# Editing a nanobody against a Bet v I/major latex protein domain

The target, a Bet v I/Major latex protein domain-containing protein from Magnoliidae: MAAAKGFTLELESPVAPRRLFHASVTDAHNLIPKIMARVVVSGEMIQGNGEVGSVKQFKFTEVIPFKHVSERVDQLDKEKLHYSYSVIEGANVGTKLLSSVYHIKFEPSGTIEEGCSYKLSAEYTPMEGQEVTDEDVQTGKQGALGMVKAVEGYLLANPDVYA

The starting binder, a nanobody of 121 residues: QVQLVESGGGLVQAGGSLRLSCAASGFLGFFAEIAWYRQAPGKEREWVAAILVNGGYKRYADSVKGRFTISRDNAKNTVYLQMNSLKPEDTAVYYCNVDNQGPNGELENYWGQGTQVTVSA

The predicted pose of the binder on its target:
């Protein structure tokens, strides 16, 4: 009887789509530990080179109740700037969650010239006998928002990076 | 620069309750962590509880688990410490602390001035 739960997150950014894509997707394992050091200790491509099937691992500080998360690349379209990944270890996967899947699209902004319309969706499927609570969903949403806002802030403060 | 102001301390009988407030002003990064510490006379300052500003994760020292609850008012940038079932051993000056991260990743730490909590037998 456990139903999937999730969220959508949409924001408009003055950062161009390809810059935001590169910073938050293709180079994220290098950038995130630098700009979110309070939360993330390190990032590493532990399998593959970034193509579909690759696995990224992020290790966390003690402020996060689990030590790391491993993310498998499910879809990577560098022309359309579409990215999808599944959490395969950490963040309650294997204990509370059967699956945790994210989809992200980077499109030209309709309201900010040369900006980006950033669209993320997440879907959490509970393990049998478990429940995804509204608090679980809100925690995931805040984490996703925090990451993209940190990346955006860094890129705005450093206009030559990934230019 | 972040400034922290504690309030809510006072004198209370053992078994009673108090609610401390920590009002933060200035820039807080999305993943700042706000914590309560306490220091009894002649003792080292000890960590009590912490809350991650975004994400909502909470942590407690073993000595206060089940008795103290940390929470945050997102609208006011204020963190609370609800202290129940108080014991004379909880008598201390309580300090608010923030570990903050600026937009370029720089780490910063700020302390409040403290508020006195006295628990009589």
């Amino acid at each position: 009887m456990a139903a999937a739960k999730g969220f959508t997150l949409e924001l408009e950014s003055p950062v161009a789509p390809r810059r935001l894509f590169h910073a938050s997707v293709t180079d994220a394992h290098n950038l995130i530990p630098k700009i979110m050091a309070r939360v993330v200790v390190s990032g590493e491509m532990i399998q593959g080179n970034g193509e579909v099937g690759s696995v990224k691992q992020f290790k966390f500080t003690e402020v996060i109740p689990f030590k790391h998360v491993s993310e498998r690349v499910d879809q990577l379209d560098k022309e359309k700037l579409h990215y999808s990944y599944s959490v395969i270890e950490g963040a309650n996967v294997g204990t509370k969650l059967l699956s945790s899947v994210y989809h992200i699209k980077f499109e030209p902004s309709g309201t900010i010239e040369e900006g980006c319309s950033y669209k993320l969706s997440a879907e959490y499927t509970p393990m049998e006998g478990q429940e995804v609570t509204d608090e679980d969903v809100q925690t995931g949403k805040q984490g996703a928002l925090g990451m993209v806002k940190a990346v955006e802030g860094y890129l705005l403060a450093n206009p030559d990076v990934y230019a | 620069q972040v400034q922290l102001v504690e309030s809510g301390g006072g004198l209370v009988q053992a078994g009673g309750s108090l609610r401390l407030s920590c009002a933060a002003s200035g820039f807080l990064g999305f993943f700042a962590e706000i914590a309560w510490y306490r220091q009894a006379p002649g003792k080292e300052r000890e960590w009590v509880a912490a809350i991650l500003v975004n994400g909502g994760y909470k942590r407690y020292a073993d000595s206060v688990k089940g008795r103290f609850t940390i929470s945050r008012d997102n609208a006011k940038n204020t963190v609370y410490l609800q202290m129940n079932s108080l014991k004379p051993e909880d008598t201390a000056v309580y300090y608010c602390n923030v570990d903050n991260q600026g937009p370029n990743g720089e780490l910063e730490n700020y302390w409040g001035q403290g508020t006195q909590v006295t628990v009589s037998a």

Numbering runs sequentially along each chain, with no antibody scheme. Every structure here is modelled, and every binding outcome is a prediction from those models rather than a measurement.

The site combines helices and loops of the target. One stretch, Lys34 to Val39, sets the charged Arg38 among hydrophobic residues. A loop from Glu62 to Phe66 is nonpolar apart from its glutamate. A helical surface runs from Thr139 through Gln142 and Gly146 to Ala157, with Asn158 just beyond.

The starting binder meets this site with all three of its binding loops: Phe30, Phe31 and Glu33 in CDR1, Leu52, Tyr57 and Arg59 in CDR2, and Asp99, Gln101 and Asn104 in CDR3. Each trial edits the best design so far, called the template, and is compared with it.

## Trial 1: arginine in place of Gly55

The takeaway for arginine in place of Gly55 is that predicted binding deteriorates. This CDR2 glycine only grazes the target's Thr139 and Gln142. The variant cannot be placed reliably on the target, so its contacts are unknown, but a long, charged side chain may be hard to accommodate against the helix. Glycine stays.

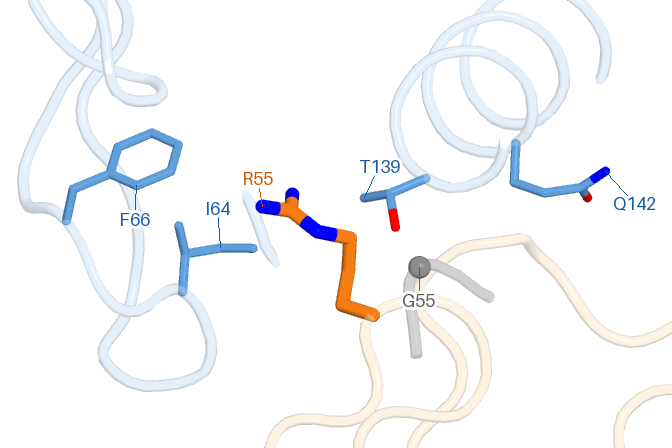
Arginine in place of Gly55 near target Ile64, Phe66, Thr139 and Gln142, with the old residue gray, the new one orange and the target's residues blue. These views use one predicted model apiece and draw its polar contacts as dashes; the text goes by what most predictions agree on, which may be fewer bonds.

## Trial 2: arginine in place of Tyr57

With arginine in place of Tyr57, modelled engagement of the target is reduced relative to the template. The CDR2 tyrosine rests against the target's Ile64, Pro65 and Thr139, while the variant has no dependable bound arrangement. A broad ring probably suits this mostly nonpolar patch better than a flexible, charged chain. The edit is dropped.

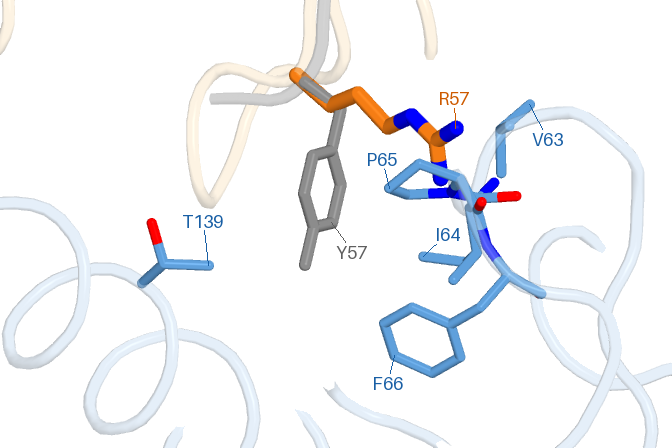
Arginine in place of Tyr57, laid onto the template's pose, with target Val63 to Phe66 and Thr139.

## Trial 3: methionine in place of Glu33

Methionine in place of Glu33 appears to impair predicted binding. The CDR1 glutamate forms a salt bridge with the target's Arg38 and lies against its Val63. Methionine could offer nonpolar contact but cannot pair with a charge, so the missing bridge is a plausible cause, although the variant's position is too uncertain to confirm it. Glutamate is retained.

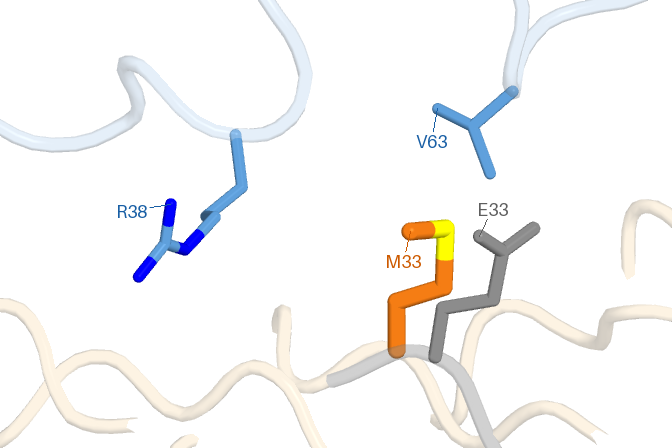
Methionine in place of Glu33, with target Arg38 and Val63.

## Trial 4: threonine in place of Tyr57

Threonine in place of Tyr57 leaves the binder's computed hold looser than the template's. No trustworthy complex emerges. Threonine is short and branched, and it likely cannot span the target's Ile64, Pro65 and Thr139 as the ring does. Since it is neutral, added charge cannot be the only way to lose ground here. The template is unchanged.

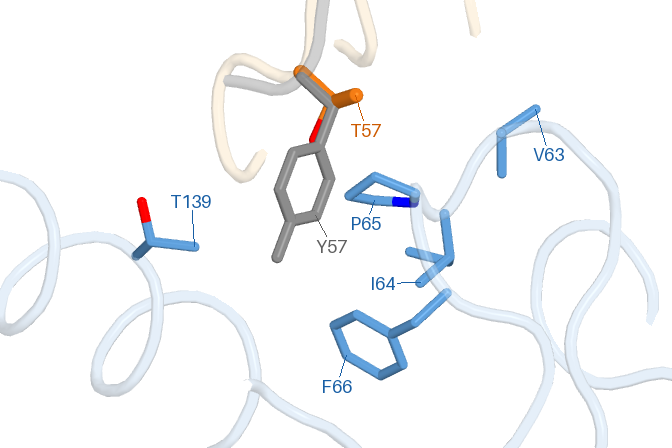
Threonine in place of Tyr57, overlaid on the template's pose, with target Val63 to Phe66 and Thr139.

## Trial 5: asparagine in place of Gly55

Evaluated in the model, asparagine in place of Gly55 hurts binding. The glycine's faint contact with the target's Thr139 and Gln142 gives way to an unsettled placement of the binder. A polar amide may pay for shedding water here without finding hydrogen-bond partners in return. The edit is set aside.

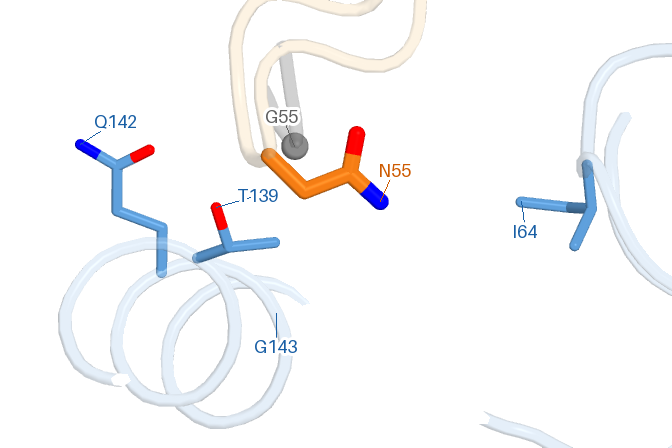
Asparagine in place of Gly55, with target Ile64, Thr139, Gln142 and Gly143.

## Trial 6: serine in place of Tyr57

Note on serine in place of Tyr57: predicted binding goes down. Serine keeps a hydroxyl but loses the ring that covers the target's Ile64, Pro65 and Thr139. The new contacts cannot be read with confidence, yet the result agrees with threonine in suggesting that a hydroxyl alone is no substitute. Tyrosine stays.

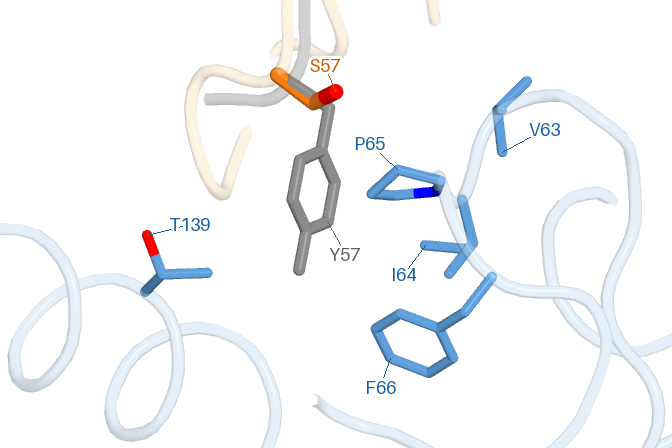
Serine in place of Tyr57, laid onto the template's pose, with target Val63 to Phe66 and Thr139.

## Trial 7: isoleucine in place of Gln101

For isoleucine in place of Gln101, the takeaway is weaker expected binding. This CDR3 glutamine hydrogen-bonds to the target backbone at Ile35, Ala37 and Arg38, and nestles against Met36 and Arg38. The variant finds no convincing fit. Isoleucine's side chain cannot make hydrogen bonds, which probably explains the loss, and the edit is discarded.

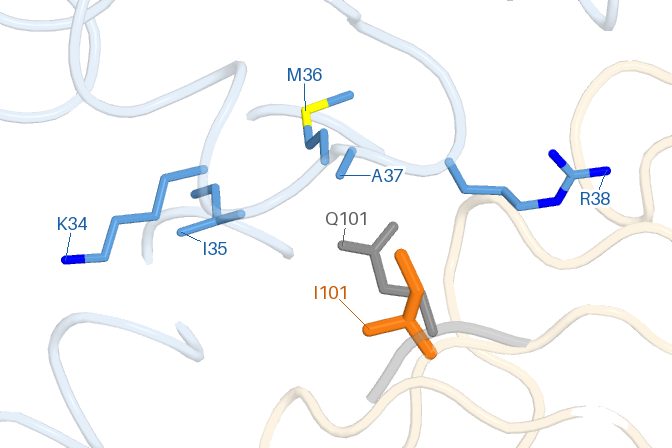
Isoleucine in place of Gln101, overlaid on the template's pose, with target Lys34 to Arg38.

## Trial 8: glycine in place of Arg59

With glycine in place of Arg59, predicted engagement is greatly reduced. The CDR2 arginine lies against the target's Glu62, though it also sits near the like charge of the target's Arg38. Without it, the binder's placement is uncertain. Any relief from repulsion seems outweighed by the lost contact, or by the extra backbone freedom of glycine. Arginine remains.

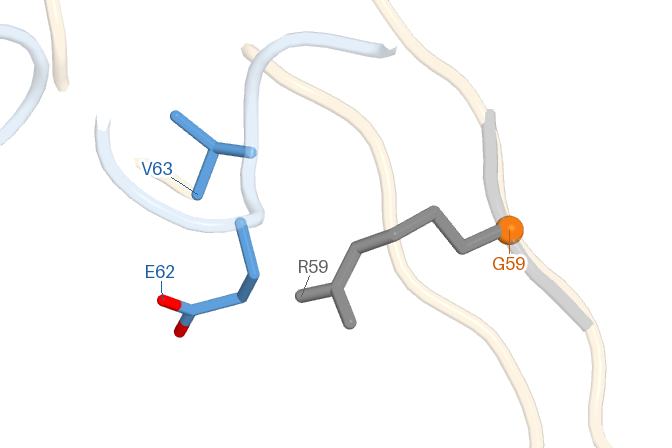
Glycine in place of Arg59, laid onto the template's pose, with target Glu62 and Val63.

## Trial 9: leucine in place of Glu108

Leucine in place of Glu108 appears to improve modelled binding. Neither residue makes lasting contact with the target from this CDR3 position, but the binder's Pro103 gains a contact with the target's Ala157. The effect may therefore be indirect, through the way the loop sits. This variant becomes the template.

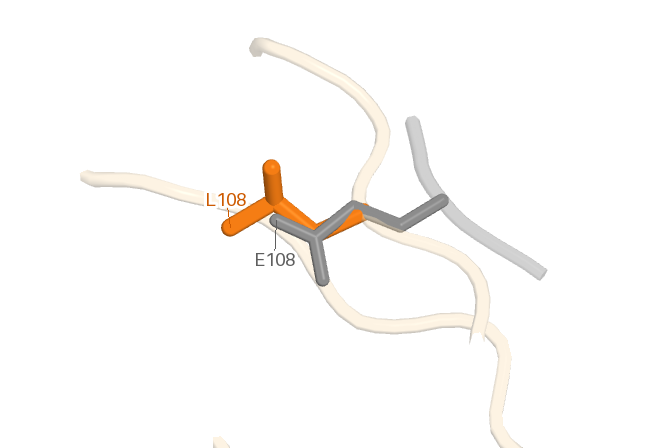
Leucine in place of Glu108, with no target residue close enough to be drawn.

## Trial 10: lysine in place of Asp99

Lysine in place of Asp99 leaves the predicted hold tighter than the template's. The CDR3 aspartate both touches the target's Arg38 and forms a salt bridge with it. Lysine keeps the contact, loses the bridge and brings a like charge, which would ordinarily be unfavorable. The contacts do not explain the gain. Lys99 joins Leu108 in the template.

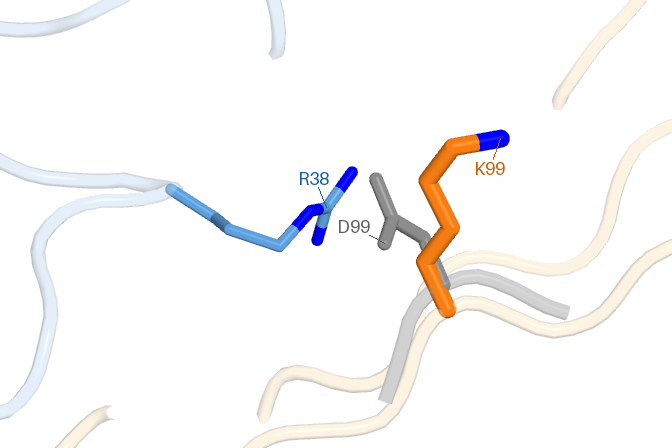
Lysine in place of Asp99, with target Arg38.

## Trial 11: arginine in place of Asn54

On evaluation, arginine in place of Asn54 hurts computed binding badly. The CDR2 asparagine sits against the target's Gln142 and hydrogen-bonds to its backbone. The arginine variant has no well-defined position on the target. In this template, the longer side chain may be unable to reproduce a close polar fit. Asparagine stays.

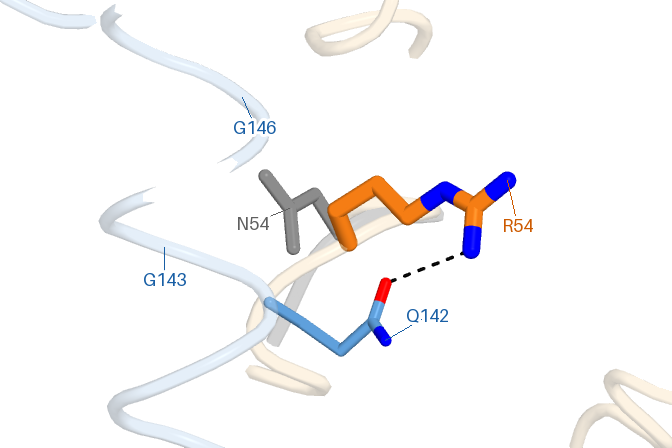
Arginine in place of Asn54, with target Gln142, Gly143 and Gly146.

## Trial 12: leucine in place of Gly55

Note on leucine in place of Gly55: predicted binding goes up sharply. Where glycine just brushes the target's Thr139, leucine settles against both Thr139 and Gln142. The binder's Phe30 loses its contact with the target's Lys149, apparently at an affordable cost.

Leucine likely fills a gap beside the helix with nonpolar surface, without the cost of burying a charge or an amide. That fits the losses with arginine and asparagine here, although those edits belong to an earlier template. Leu55 is carried forward with Lys99 and Leu108.

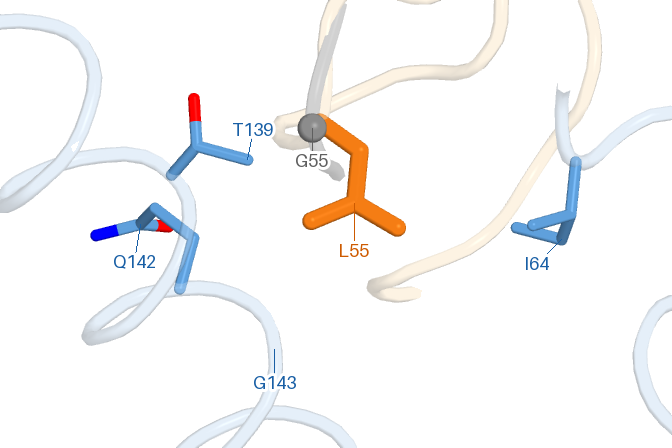
Leucine in place of Gly55, with target Ile64, Thr139, Gln142 and Gly143.

## Trial 13: leucine in place of Tyr57

The takeaway for leucine in place of Tyr57 is a large deterioration in predicted binding. Both side chains contact the target's Ile64 and Pro65, so the partners alone do not account for it. Taken with arginine, threonine and serine, the result suggests that the patch favors the size and flat shape of tyrosine, and that hydrophobicity is not enough. Tyrosine is retained.

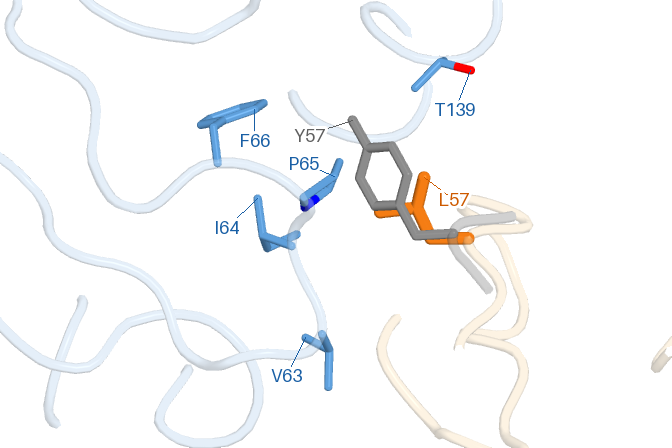
Leucine in place of Tyr57, with target Val63 to Phe66 and Thr139.

## Trial 14: arginine in place of Asn54, beside Leu55

With arginine in place of Asn54, modelled engagement is now comparable to the template's. Old and new side chains both merely skim the target's Gln142. Elsewhere, the binder's Phe30 trades target Gln142 for Lys149, and the binder's Leu107 loses contact with target Arg38.

In this template Asn54 already lacks its backbone hydrogen bond, which may be why an edit so costly in trial 11 has little left to disrupt. It brings no clear gain and is not kept.

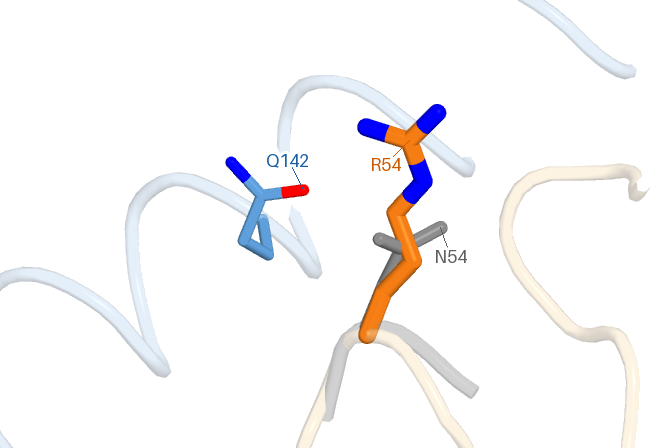
Arginine in place of Asn54, with target Gln142.

## Trial 15: aspartate in place of Asn100

Aspartate in place of Asn100 appears to have little effect on predicted binding. The CDR3 asparagine has no persistent target contact, while the aspartate variant makes a backbone hydrogen bond to the target's Arg38. An added hydrogen bond need not help, since it may only replace one with water. The template stands.

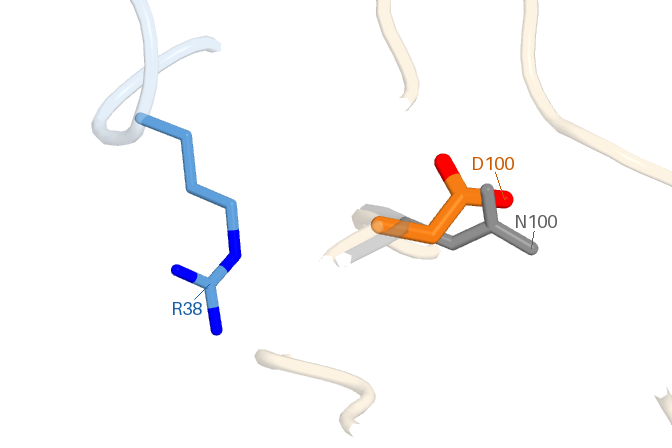
Aspartate in place of Asn100, with target Arg38.

## Trial 16: aspartate in place of Asn109

Aspartate in place of Asn109 leaves the expected hold about as it was. This CDR3 position goes from no consistent contact to a salt bridge with the target's Arg38, and the binder's Asn100 gains a backbone hydrogen bond to the same residue. Meanwhile, Arg38 loses its bridge to the binder's Glu33 and its packing with the binder's Gln101. It seems to exchange partners for no net benefit, and the edit is not adopted.

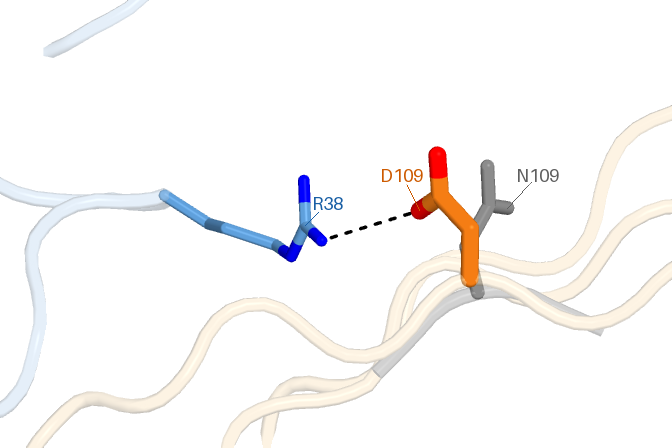
Aspartate in place of Asn109, with target Arg38.

## The design with Leu55, Lys99 and Leu108

The best design is the template from trial 12, with leucine in place of Gly55, lysine in place of Asp99 and leucine in place of Glu108. It is predicted to bind far better than the starting nanobody, and its interface is modelled with confidence.

Final sequence: QVQLVESGGGLVQAGGSLRLSCAASGFLGFFAEIAWYRQAPGKEREWVAAILVNLGYKRYADSVKGRFTISRDNAKNTVYLQMNSLKPEDTAVYYCNVKNQGPNGELLNYWGQGTQVTVSA

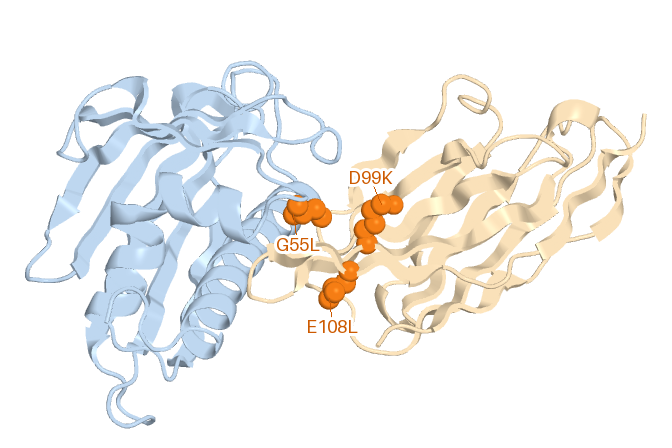
The whole final complex, with the target pale blue, the binder pale orange and the side chains that differ from the start as orange spheres.

## What this target wants from a binder

The predictions favor nonpolar side chains that fit the target's helix and neighboring loop: leucine at binder position 55 against Thr139 and Gln142, and tyrosine at 57 over Ile64 and Pro65. Among untested binder positions, Phe30 covers target Gln142, Leu145 and Gly146, Phe31 meets Met36, Val39 and Gly146, Leu52 meets Val63, and Pro103 meets Ala157.

They also favor keeping the binder's polar anchors: Glu33 paired with target Arg38, Gln101 hydrogen-bonded to that residue's backbone, and Arg59 lying along target Glu62 and Val63 with a hydrogen bond to the Glu62 backbone. The binder's Asn104 bonds to target Asn158 and its Leu107 rests on Arg38, though neither is tested. Lys99 and Leu108 are favored in CDR3 for reasons their own contacts leave unclear.

The predictions argue against replacing Tyr57 with small, charged or aliphatic residues, putting arginine or asparagine at 55, or stripping the polar side chains from 33, 59 and 101. Arginine at 54 is at best neutral, and extra aspartates near the target's Arg38 bring no predicted gain.